Designing a nanobody against a TfoX N-terminal domain protein

A lysine on a loop of the target lies within reach of two binder aspartates at once. The target is a TfoX N-terminal domain-containing protein from Candidatus Levybacteria, possibly just one domain of it, and the binder is a nanobody.

Target sequence: MELKDLLVEQIETLGQIRFSNSFGWICVYTGKNLFAGYKVVDNNILLLWLILSPDEFKNSLDEGFIKFDFGKTWAEIEITGEDDIQRIIPFLKNAFDYSKEREQIKKLK

Starting nanobody: QVQLVESGGGLVQVGGSLRLSCVVSGSIFSSADVGWYRQAPGKRREMVADIDSDGDIIYAGSVKGRFTISRDNAKKTSYLQMNNVKPEDTGVYYCRLLRWGSYWGQGTQVTVSS

A model of the two together, with the target as the first chain:
């Protein structure tokens, strides 16, 4: 099973997921809420970015993520093996859950 | 064109101090986030510290309290002060600018010896 298939499998276990191509990324939504994106780079290498809660963004830096563009809590990681898939699972779940929290914040005021 | 040149690397004893510098050519420095990263052989590159264009600073947990990042926009320079260094701090240290993508330096080697 390719790394892309493993990643997509993990994403789809989170809940209702929608994928959309934008700007060379496969962007990942729950409902209208963007929370992740990935692309296949070369030779079974994936780039993944996540929109994390502030606390989990800081934790992600200790797990091989680095700061990504566009926002203060956007983190990226290069995925090159199945152990990387296992490493990112908690952060993927945080990004999904945090997208729900961000939606509730938008409804205030 | 944007170029980043790291300097100040070298051999340092455990518990010692070292100061790295990153001099940037190009007009984007003041509006970019500046970061320091490191990579040991066989490991992925990891973020050490970042200071954004507003001056907000983030450190990796492994260096917090020991390393200090700073920037001087007039000199287009970022500094990483490394204090109380440990063997696990050994690696190649890279400067990064983040603004509409990433610009990386070529790196400077830091080796912590006992």
């Amino acid at each position: 099973m390719e790394l892309k298939d493993l990643l997509v499998e993990q994403i789809e276990t989170l809940g209702q997921i929608r994928f959309s191509n934008s700007f060379g990324w496969i962007c990942v939504y729950t409902g209208k809420n963007l929370f992740a994106g990935y692309k296949v780079v070369d030779n079974n290498i994936l780039l993944l970015w996540l929109i994390l809660s502030p606390d989990e963004f800081k934790n992600s830096l200790d797990e091989g993520f680095i700061k990504f563009d566009f926002g203060k809590t956007w983190a990226e990681i290069e995925i090159t093996g199945e152990d990387d898939i296992q490493r990112i699972i908690p952060f993927l779940k945080n990004a999904f859950d945090y997208s729900k929290e961000r939606e509730q914040i938008k409804k205030l005021k | 064109q944007v170029q980043l040149v790291e300097s100040g690397g070298g051999l340092v004893q455990v518990g010692g101090s070292l100061r790295l510098s990153c001099v940037v050519s190009g007009s984007i420095f003041s509006s970019a986030d500046v970061g320091w990263y490191r990579q040991a052989p066989g490991k992925r590159r990891e973020m050490v510290a970042d200071i954004d264009s507003d001056g907000d600073i983030i450190y990796a947990g492994s260096v917090k309290g020991r390393f200090t990042i700073s920037r001087d926009n007039a000199k287009k320079t970022s500094y990483l002060q490394m204090n109380n260094v440990k063997p696990e701090d050994t690696g190649v240290y890279y400067c990064r600018l983040l603004r509409w993508g990433s610009y990386w330096g070529q790196g400077t080697q830091v080796t912590v010896s006992s």

Residues are numbered sequentially along each chain, with no antibody numbering scheme. The lysine is target Lys67, and its partners are binder Asp33 and Asp50, in the binding loops CDR1 and CDR2. CDR3 meets the same target loop, while the nanobody's framework covers nearby hydrophobic residues. Nothing here is measured in a laboratory: the structures are predicted, and each effect is judged from the computed interface.

1. What does Asp50Glu/Leu98Tyr, in CDR2 and CDR3, do to the starting design? It is predicted to destabilize the complex greatly. Binder Asp50 pairs with target Lys67, and binder Leu98 rests against target Lys67 and Asp69. Both replacements are larger and may crowd this loop, but the variant has no reliable placement to inspect. The starting design remains the current lead.

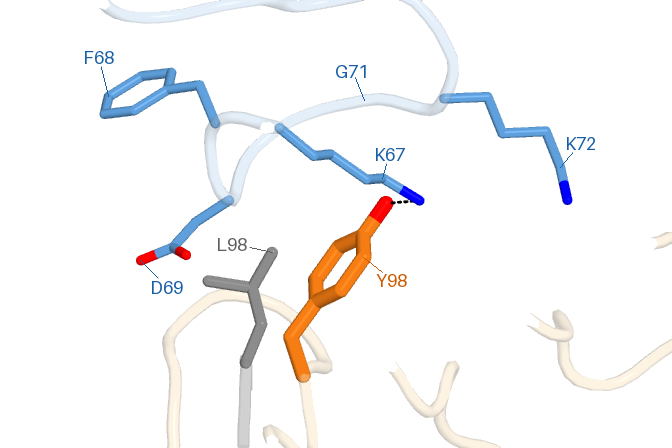
Leu98Tyr is shown with target Lys67, Phe68, Asp69, Gly71 and Lys72, with the old side chain gray, the new one orange and the target's residues blue. These views use one predicted model apiece and draw its polar contacts as dashes; some don't hold up in repeat predictions, and the text doesn't count them.

2. How about Ser31Ile/Ala32Ser/Trp100Arg, in CDR1 and CDR3? Predicted stability is essentially unchanged. Binder positions 31 and 32 make no lasting contact before or after. Binder Trp100 has a backbone hydrogen bond to target Asp69, whereas arginine only grazes that residue, so the tryptophan seems dispensable. These substitutions are not kept.

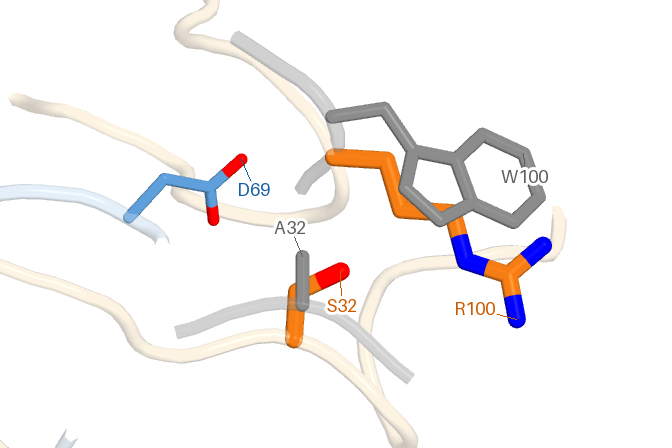
Trp100Arg and Ala32Ser are shown with target Asp69.

3. What follows from Arg96Lys/Arg99Met/Gly101Phe, all in CDR3? The prediction is a much less stable complex. In the current lead, binder Arg96 hydrogen-bonds to the backbone of target Lys67 and pairs with target Glu76. Target Asp69 bonds to the backbone of binder Gly101 and is brushed by binder Arg99. Lysine keeps the charge but lacks arginine's broad array of hydrogen-bond donors, one possible cause in a variant that cannot be placed with confidence.

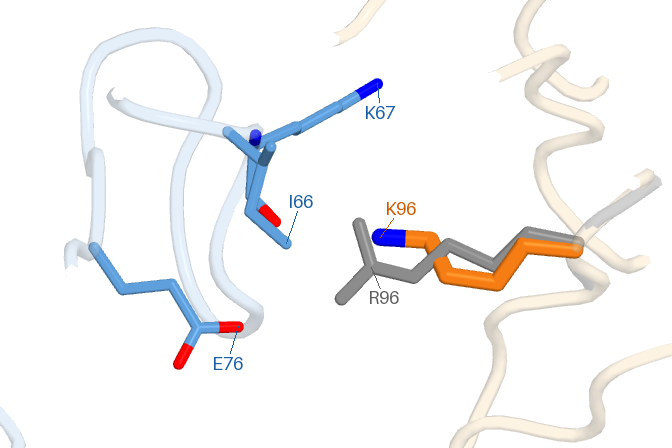
Arg96Lys is overlaid on the earlier design's pose, beside target Ile66, Lys67 and Glu76.

4. Where does Asp52Gln/Ile58Ala/Leu98Met take CDR2 and CDR3? It is predicted to destabilize the complex severely, leaving the docking uncertain. Binder Asp52 only skims target Lys67 and Lys72, but binder Ile58 leans on target Phe57. Alanine would shrink that hydrophobic contact, and a flexible methionine at 98 might sit less snugly against target Lys67 and Asp69.

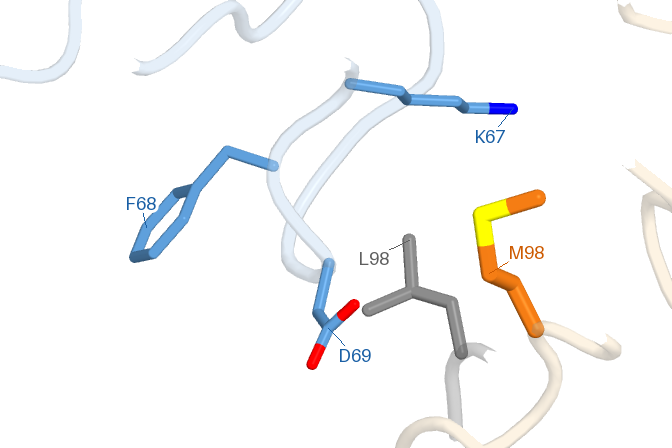
Leu98Met appears with target Lys67, Phe68 and Asp69.

5. And Ile57Pro/Leu98Ile/Trp100Lys, in the same two loops? This set is predicted to stabilize the complex, and it becomes the current lead. Binder Ile98 keeps leucine's packing against target Lys67 and Asp69, position 57 stays out of steady contact, and Lys100 gives up the backbone bond to target Asp69. Elsewhere, binder Met47 gains packing on target Ile66 and Lys67, and binder Arg96 switches its salt bridge from target Glu76 to Asp69. Binder Asp56 loses its bridge to target Lys72, and binder Gly101 its bond to target Asp69. Proline and the beta-branched isoleucine may restrain the loops in a better fit, though no single substitution can be credited.

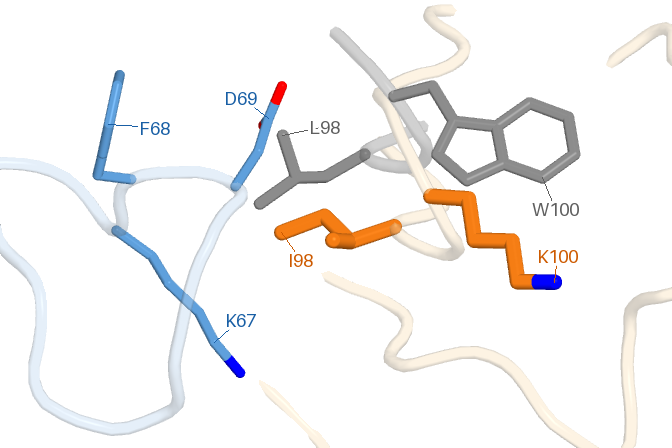
Leu98Ile and Trp100Lys appear with target Lys67, Phe68 and Asp69.

6. What would you expect of Asp50Gln/Tyr59Ala, within CDR2? A large destabilization is predicted, with no trustworthy binding geometry. Glutamine cannot supply the charge that binder Asp50 offers target Lys67, a plausible cause. Binder Tyr59 hardly reaches target Leu61, but losing its ring could also matter.

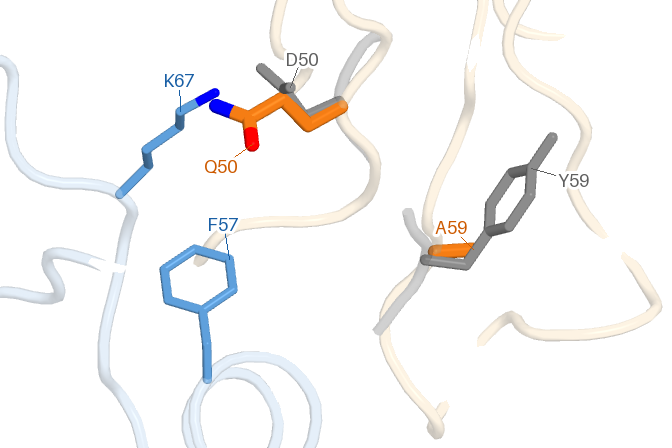
Asp50Gln and Tyr59Ala are overlaid on the earlier design's pose, with target Phe57 and Lys67.

7. How does the conservative pair Asp33Glu/Ile58Leu fare? It is predicted to destabilize the complex sharply. Binder Asp33 bridges to target Lys67, and binder Ile58 lies against target Phe57. Charge and hydrophobicity are preserved, so length or branching probably matters, although the new contacts cannot be reliably modelled.

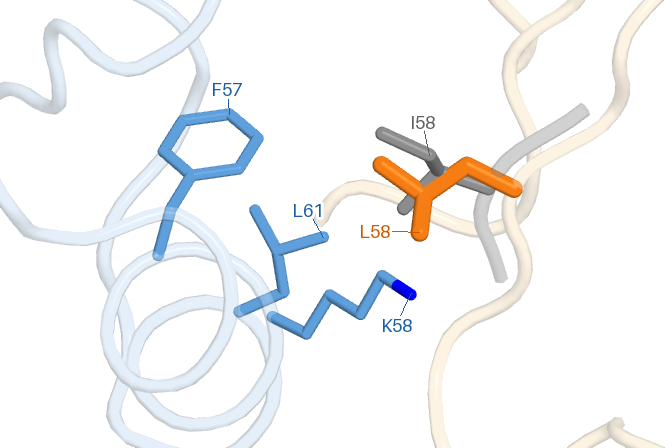
Ile58Leu is drawn with target Phe57, Lys58 and Leu61.

8. What happens with Gly101Leu/Ser102Tyr, at the end of CDR3? The modelled complex is heavily destabilized and has no settled arrangement. Binder Ser102 hydrogen-bonds to target Asp69, which binder Gly101 lightly touches. Two bulky side chains may break that bond or distort the loop.

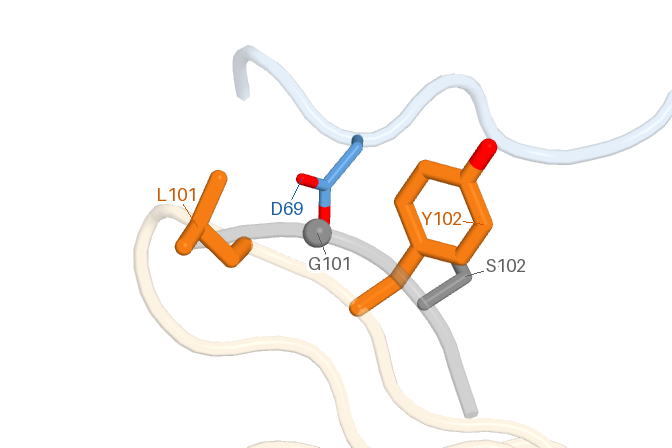
Ser102Tyr and Gly101Leu are drawn with target Asp69.

9. What of Asp33Tyr/Tyr59Trp/Arg96Glu, one substitution in each loop? Predicted stability falls steeply. Tyrosine removes a charged partner of target Lys67, and glutamate puts a negative charge where binder Arg96 pairs with target Asp69. Repulsion is a reasonable guess, but without a dependable structure, added bulk at binder position 59 cannot be excluded.

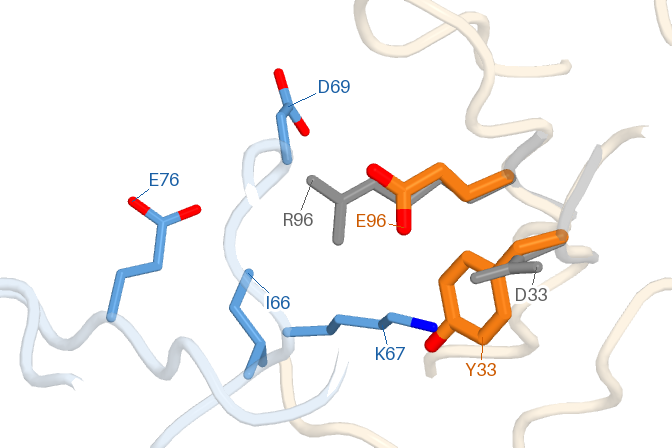
Arg96Glu and Asp33Tyr are overlaid on the earlier design's pose, with target Ile66, Lys67, Asp69 and Glu76.

10. Which way does Asp33Phe/Asp50Ser/Tyr59Thr move the design? It is predicted to destabilize the complex greatly, and no clear binding mode emerges. Both binder carboxylates around target Lys67 are gone, which probably matters more than the glancing contact of binder Tyr59 with target Leu61.

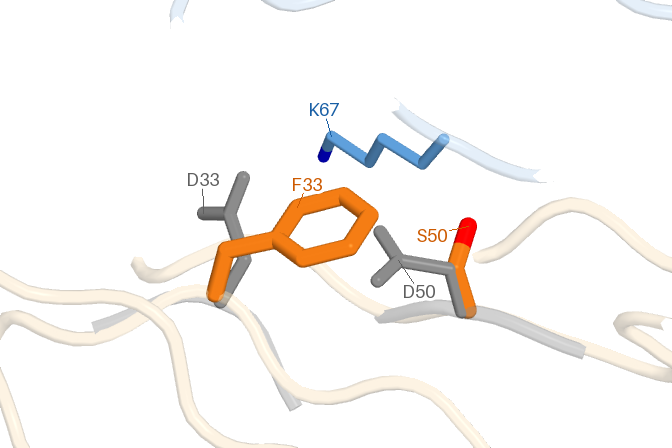
Asp33Phe and Asp50Ser are overlaid on the earlier design's pose, beside target Lys67.

11. How does CDR3 take Arg96Tyr/Gly101Ser? The complex is predicted to be far less stable, its geometry unresolved. Tyrosine cannot replace the salt bridge from binder Arg96 to target Asp69, and may miss the backbone of target Lys67 too. Serine could also restrict a bend that glycine allows.

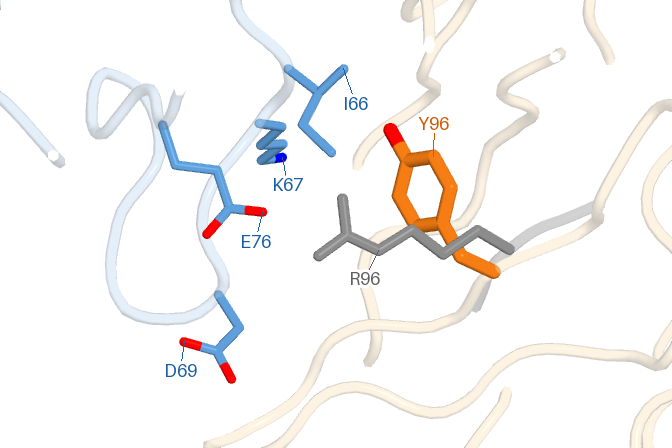
Arg96Tyr is shown with target Ile66, Lys67, Asp69 and Glu76.

12. What comes of Asp33Glu/Tyr59Ile? Strong destabilization is predicted. Binder Glu33 keeps the salt bridge to target Lys67 and packs against it, but binder Asp50 loses its own bridge. Binder Met47 also leaves target Ile66, and binder Ile59 has no steady contact, while binder Ser102 gains a backbone bond to target Asp69. The longer acid may hold the lysine at its partner's expense, which would fit round 7, though neither round tests it alone.

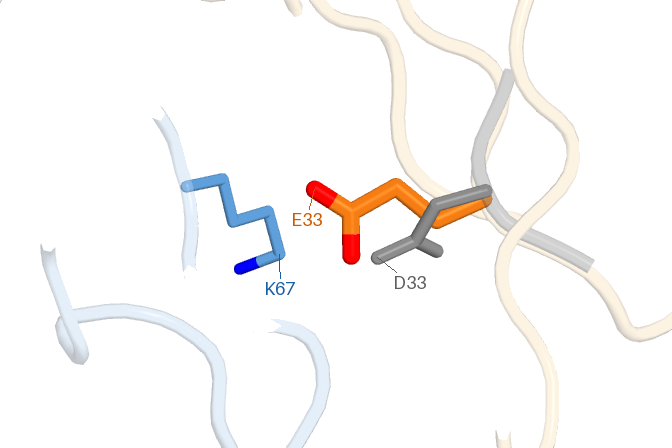
Asp33Glu is shown beside target Lys67.

13. Suppose the change is Asp50Ser/Arg96Lys/Ile98Phe: what then? It is predicted to destabilize the complex severely. All three original binder residues contact target Lys67, and Arg96 and Ile98 also meet target Asp69. Lost charge, altered hydrogen bonding and added bulk could each contribute, and the variant's position is too uncertain to say more.

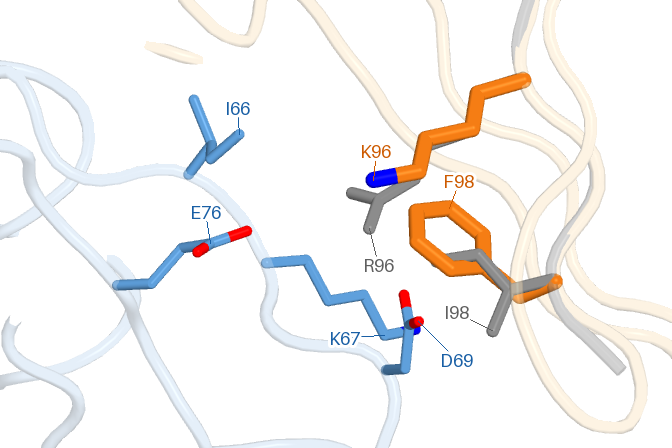
Ile98Phe and Arg96Lys are overlaid on the earlier design's pose, with target Ile66, Lys67, Asp69 and Glu76.

14. What does Tyr59His/Arg99Tyr do in CDR2 and CDR3? The pair is predicted to stabilize the complex and is carried into the current lead. Binder position 59 loses its faint touch on target Leu61, and position 99 has no steady contact either way. Binder Ser62 gains a backbone hydrogen bond to target Asp62. The substituted residues' own contacts do not explain the gain, which may be indirect.

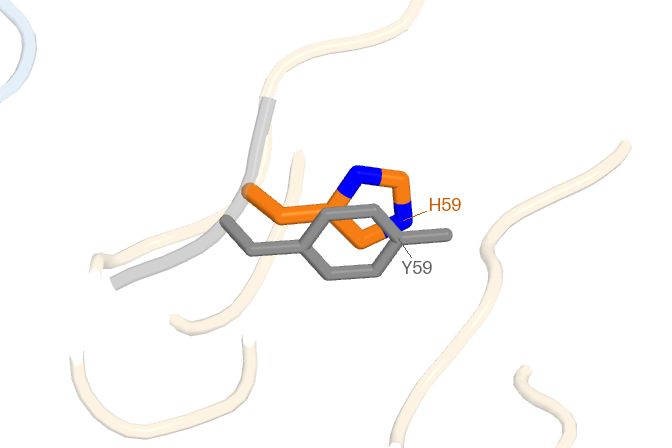
Tyr59His is shown, with no target residue near enough to draw.

15. How does the design respond to Asp33Leu/Asp50Arg/Gly101Leu? A major loss of stability is predicted, without a credible docking. Target Lys67 loses both acidic partners and would face a positive arginine instead. Leucine at binder position 101, near target Asp69, may add strain.

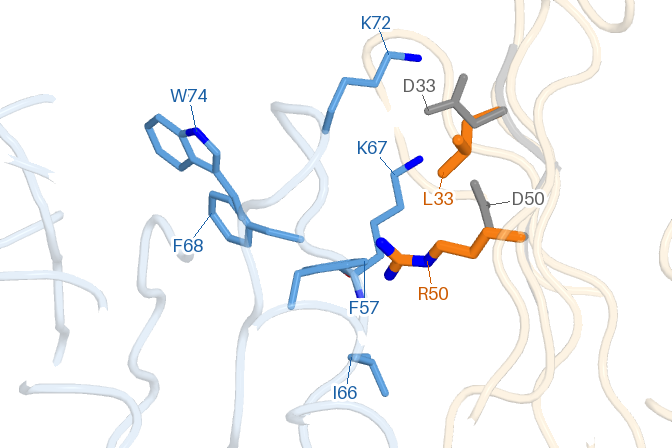
Asp50Arg and Asp33Leu are overlaid on the earlier design's pose, with target Phe57, Ile66, Lys67, Phe68, Lys72 and Trp74.

16. What is the effect of Asp52Ala/Gly101Pro? It is predicted to destabilize the complex greatly, so the current lead stands. Binder Asp52 by now forms a salt bridge with target Lys72, and alanine makes no lasting contact. Binder Pro101 grazes target Asp69 just as glycine does. The lost bridge is the visible suspect, but proline's rigid backbone may contribute.

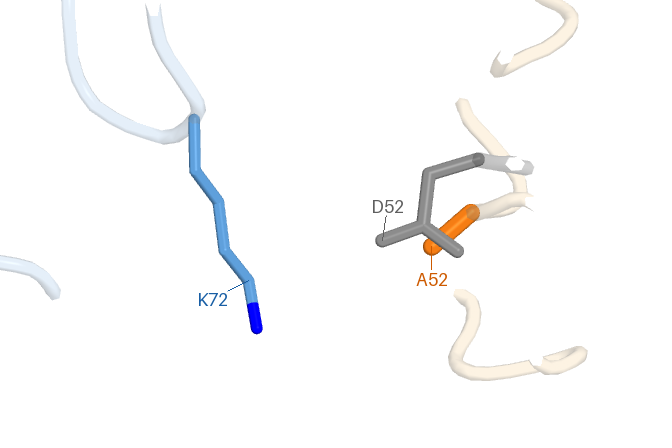
Asp52Ala is shown beside target Lys72.

The best design comes from round 14 and carries Ile57Pro/Tyr59His/Leu98Ile/Arg99Tyr/Trp100Lys. It is predicted to form a far more stable complex than the starting nanobody, with moderate confidence in the interface.

Final nanobody: QVQLVESGGGLVQVGGSLRLSCVVSGSIFSSADVGWYRQAPGKRREMVADIDSDGDPIHAGSVKGRFTISRDNAKKTSYLQMNNVKPEDTGVYYCRLIYKGSYWGQGTQVTVSS

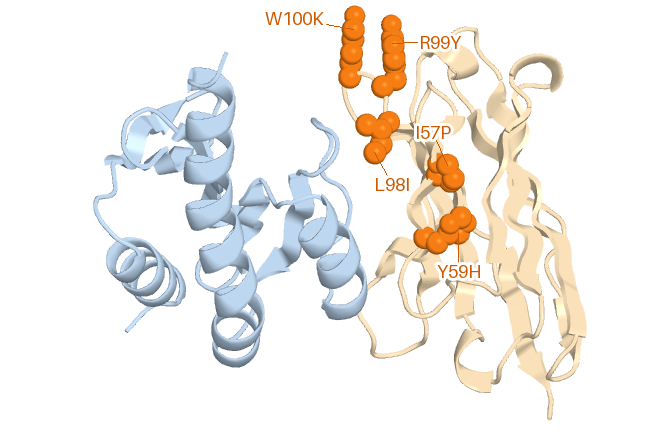
The whole final complex is shown with the target pale blue, the binder pale orange and the side chains that differ from the start as orange spheres.

So what does this target want? The predictions favor short acids at binder positions 33 and 50 around target Lys67, and another at 52 for target Lys72. In the binder's CDR3 they favor Arg96 to link the target's Lys67 backbone and Asp69, a branched aliphatic residue such as Ile98 against both, and small residues at 101 and 102, where serine bonds to target Asp69.

Binder Ile58 supplies hydrophobic cover for target Phe57 and Lys58. The binder's framework, never varied here, also contributes: Tyr37 meets target Ile66, Met47 meets target Leu61, Ile66 and Lys67, and Arg44 pairs with target Asp84.

Because substitutions always come in groups, these preferences are inferences. The predictions argue against removing or lengthening the acids around target Lys67, replacing binder Arg96 or Gly101, or putting an aromatic ring at 98. They leave the most room for change at the binder's periphery, at positions such as 31, 32, 57, 99 and 100.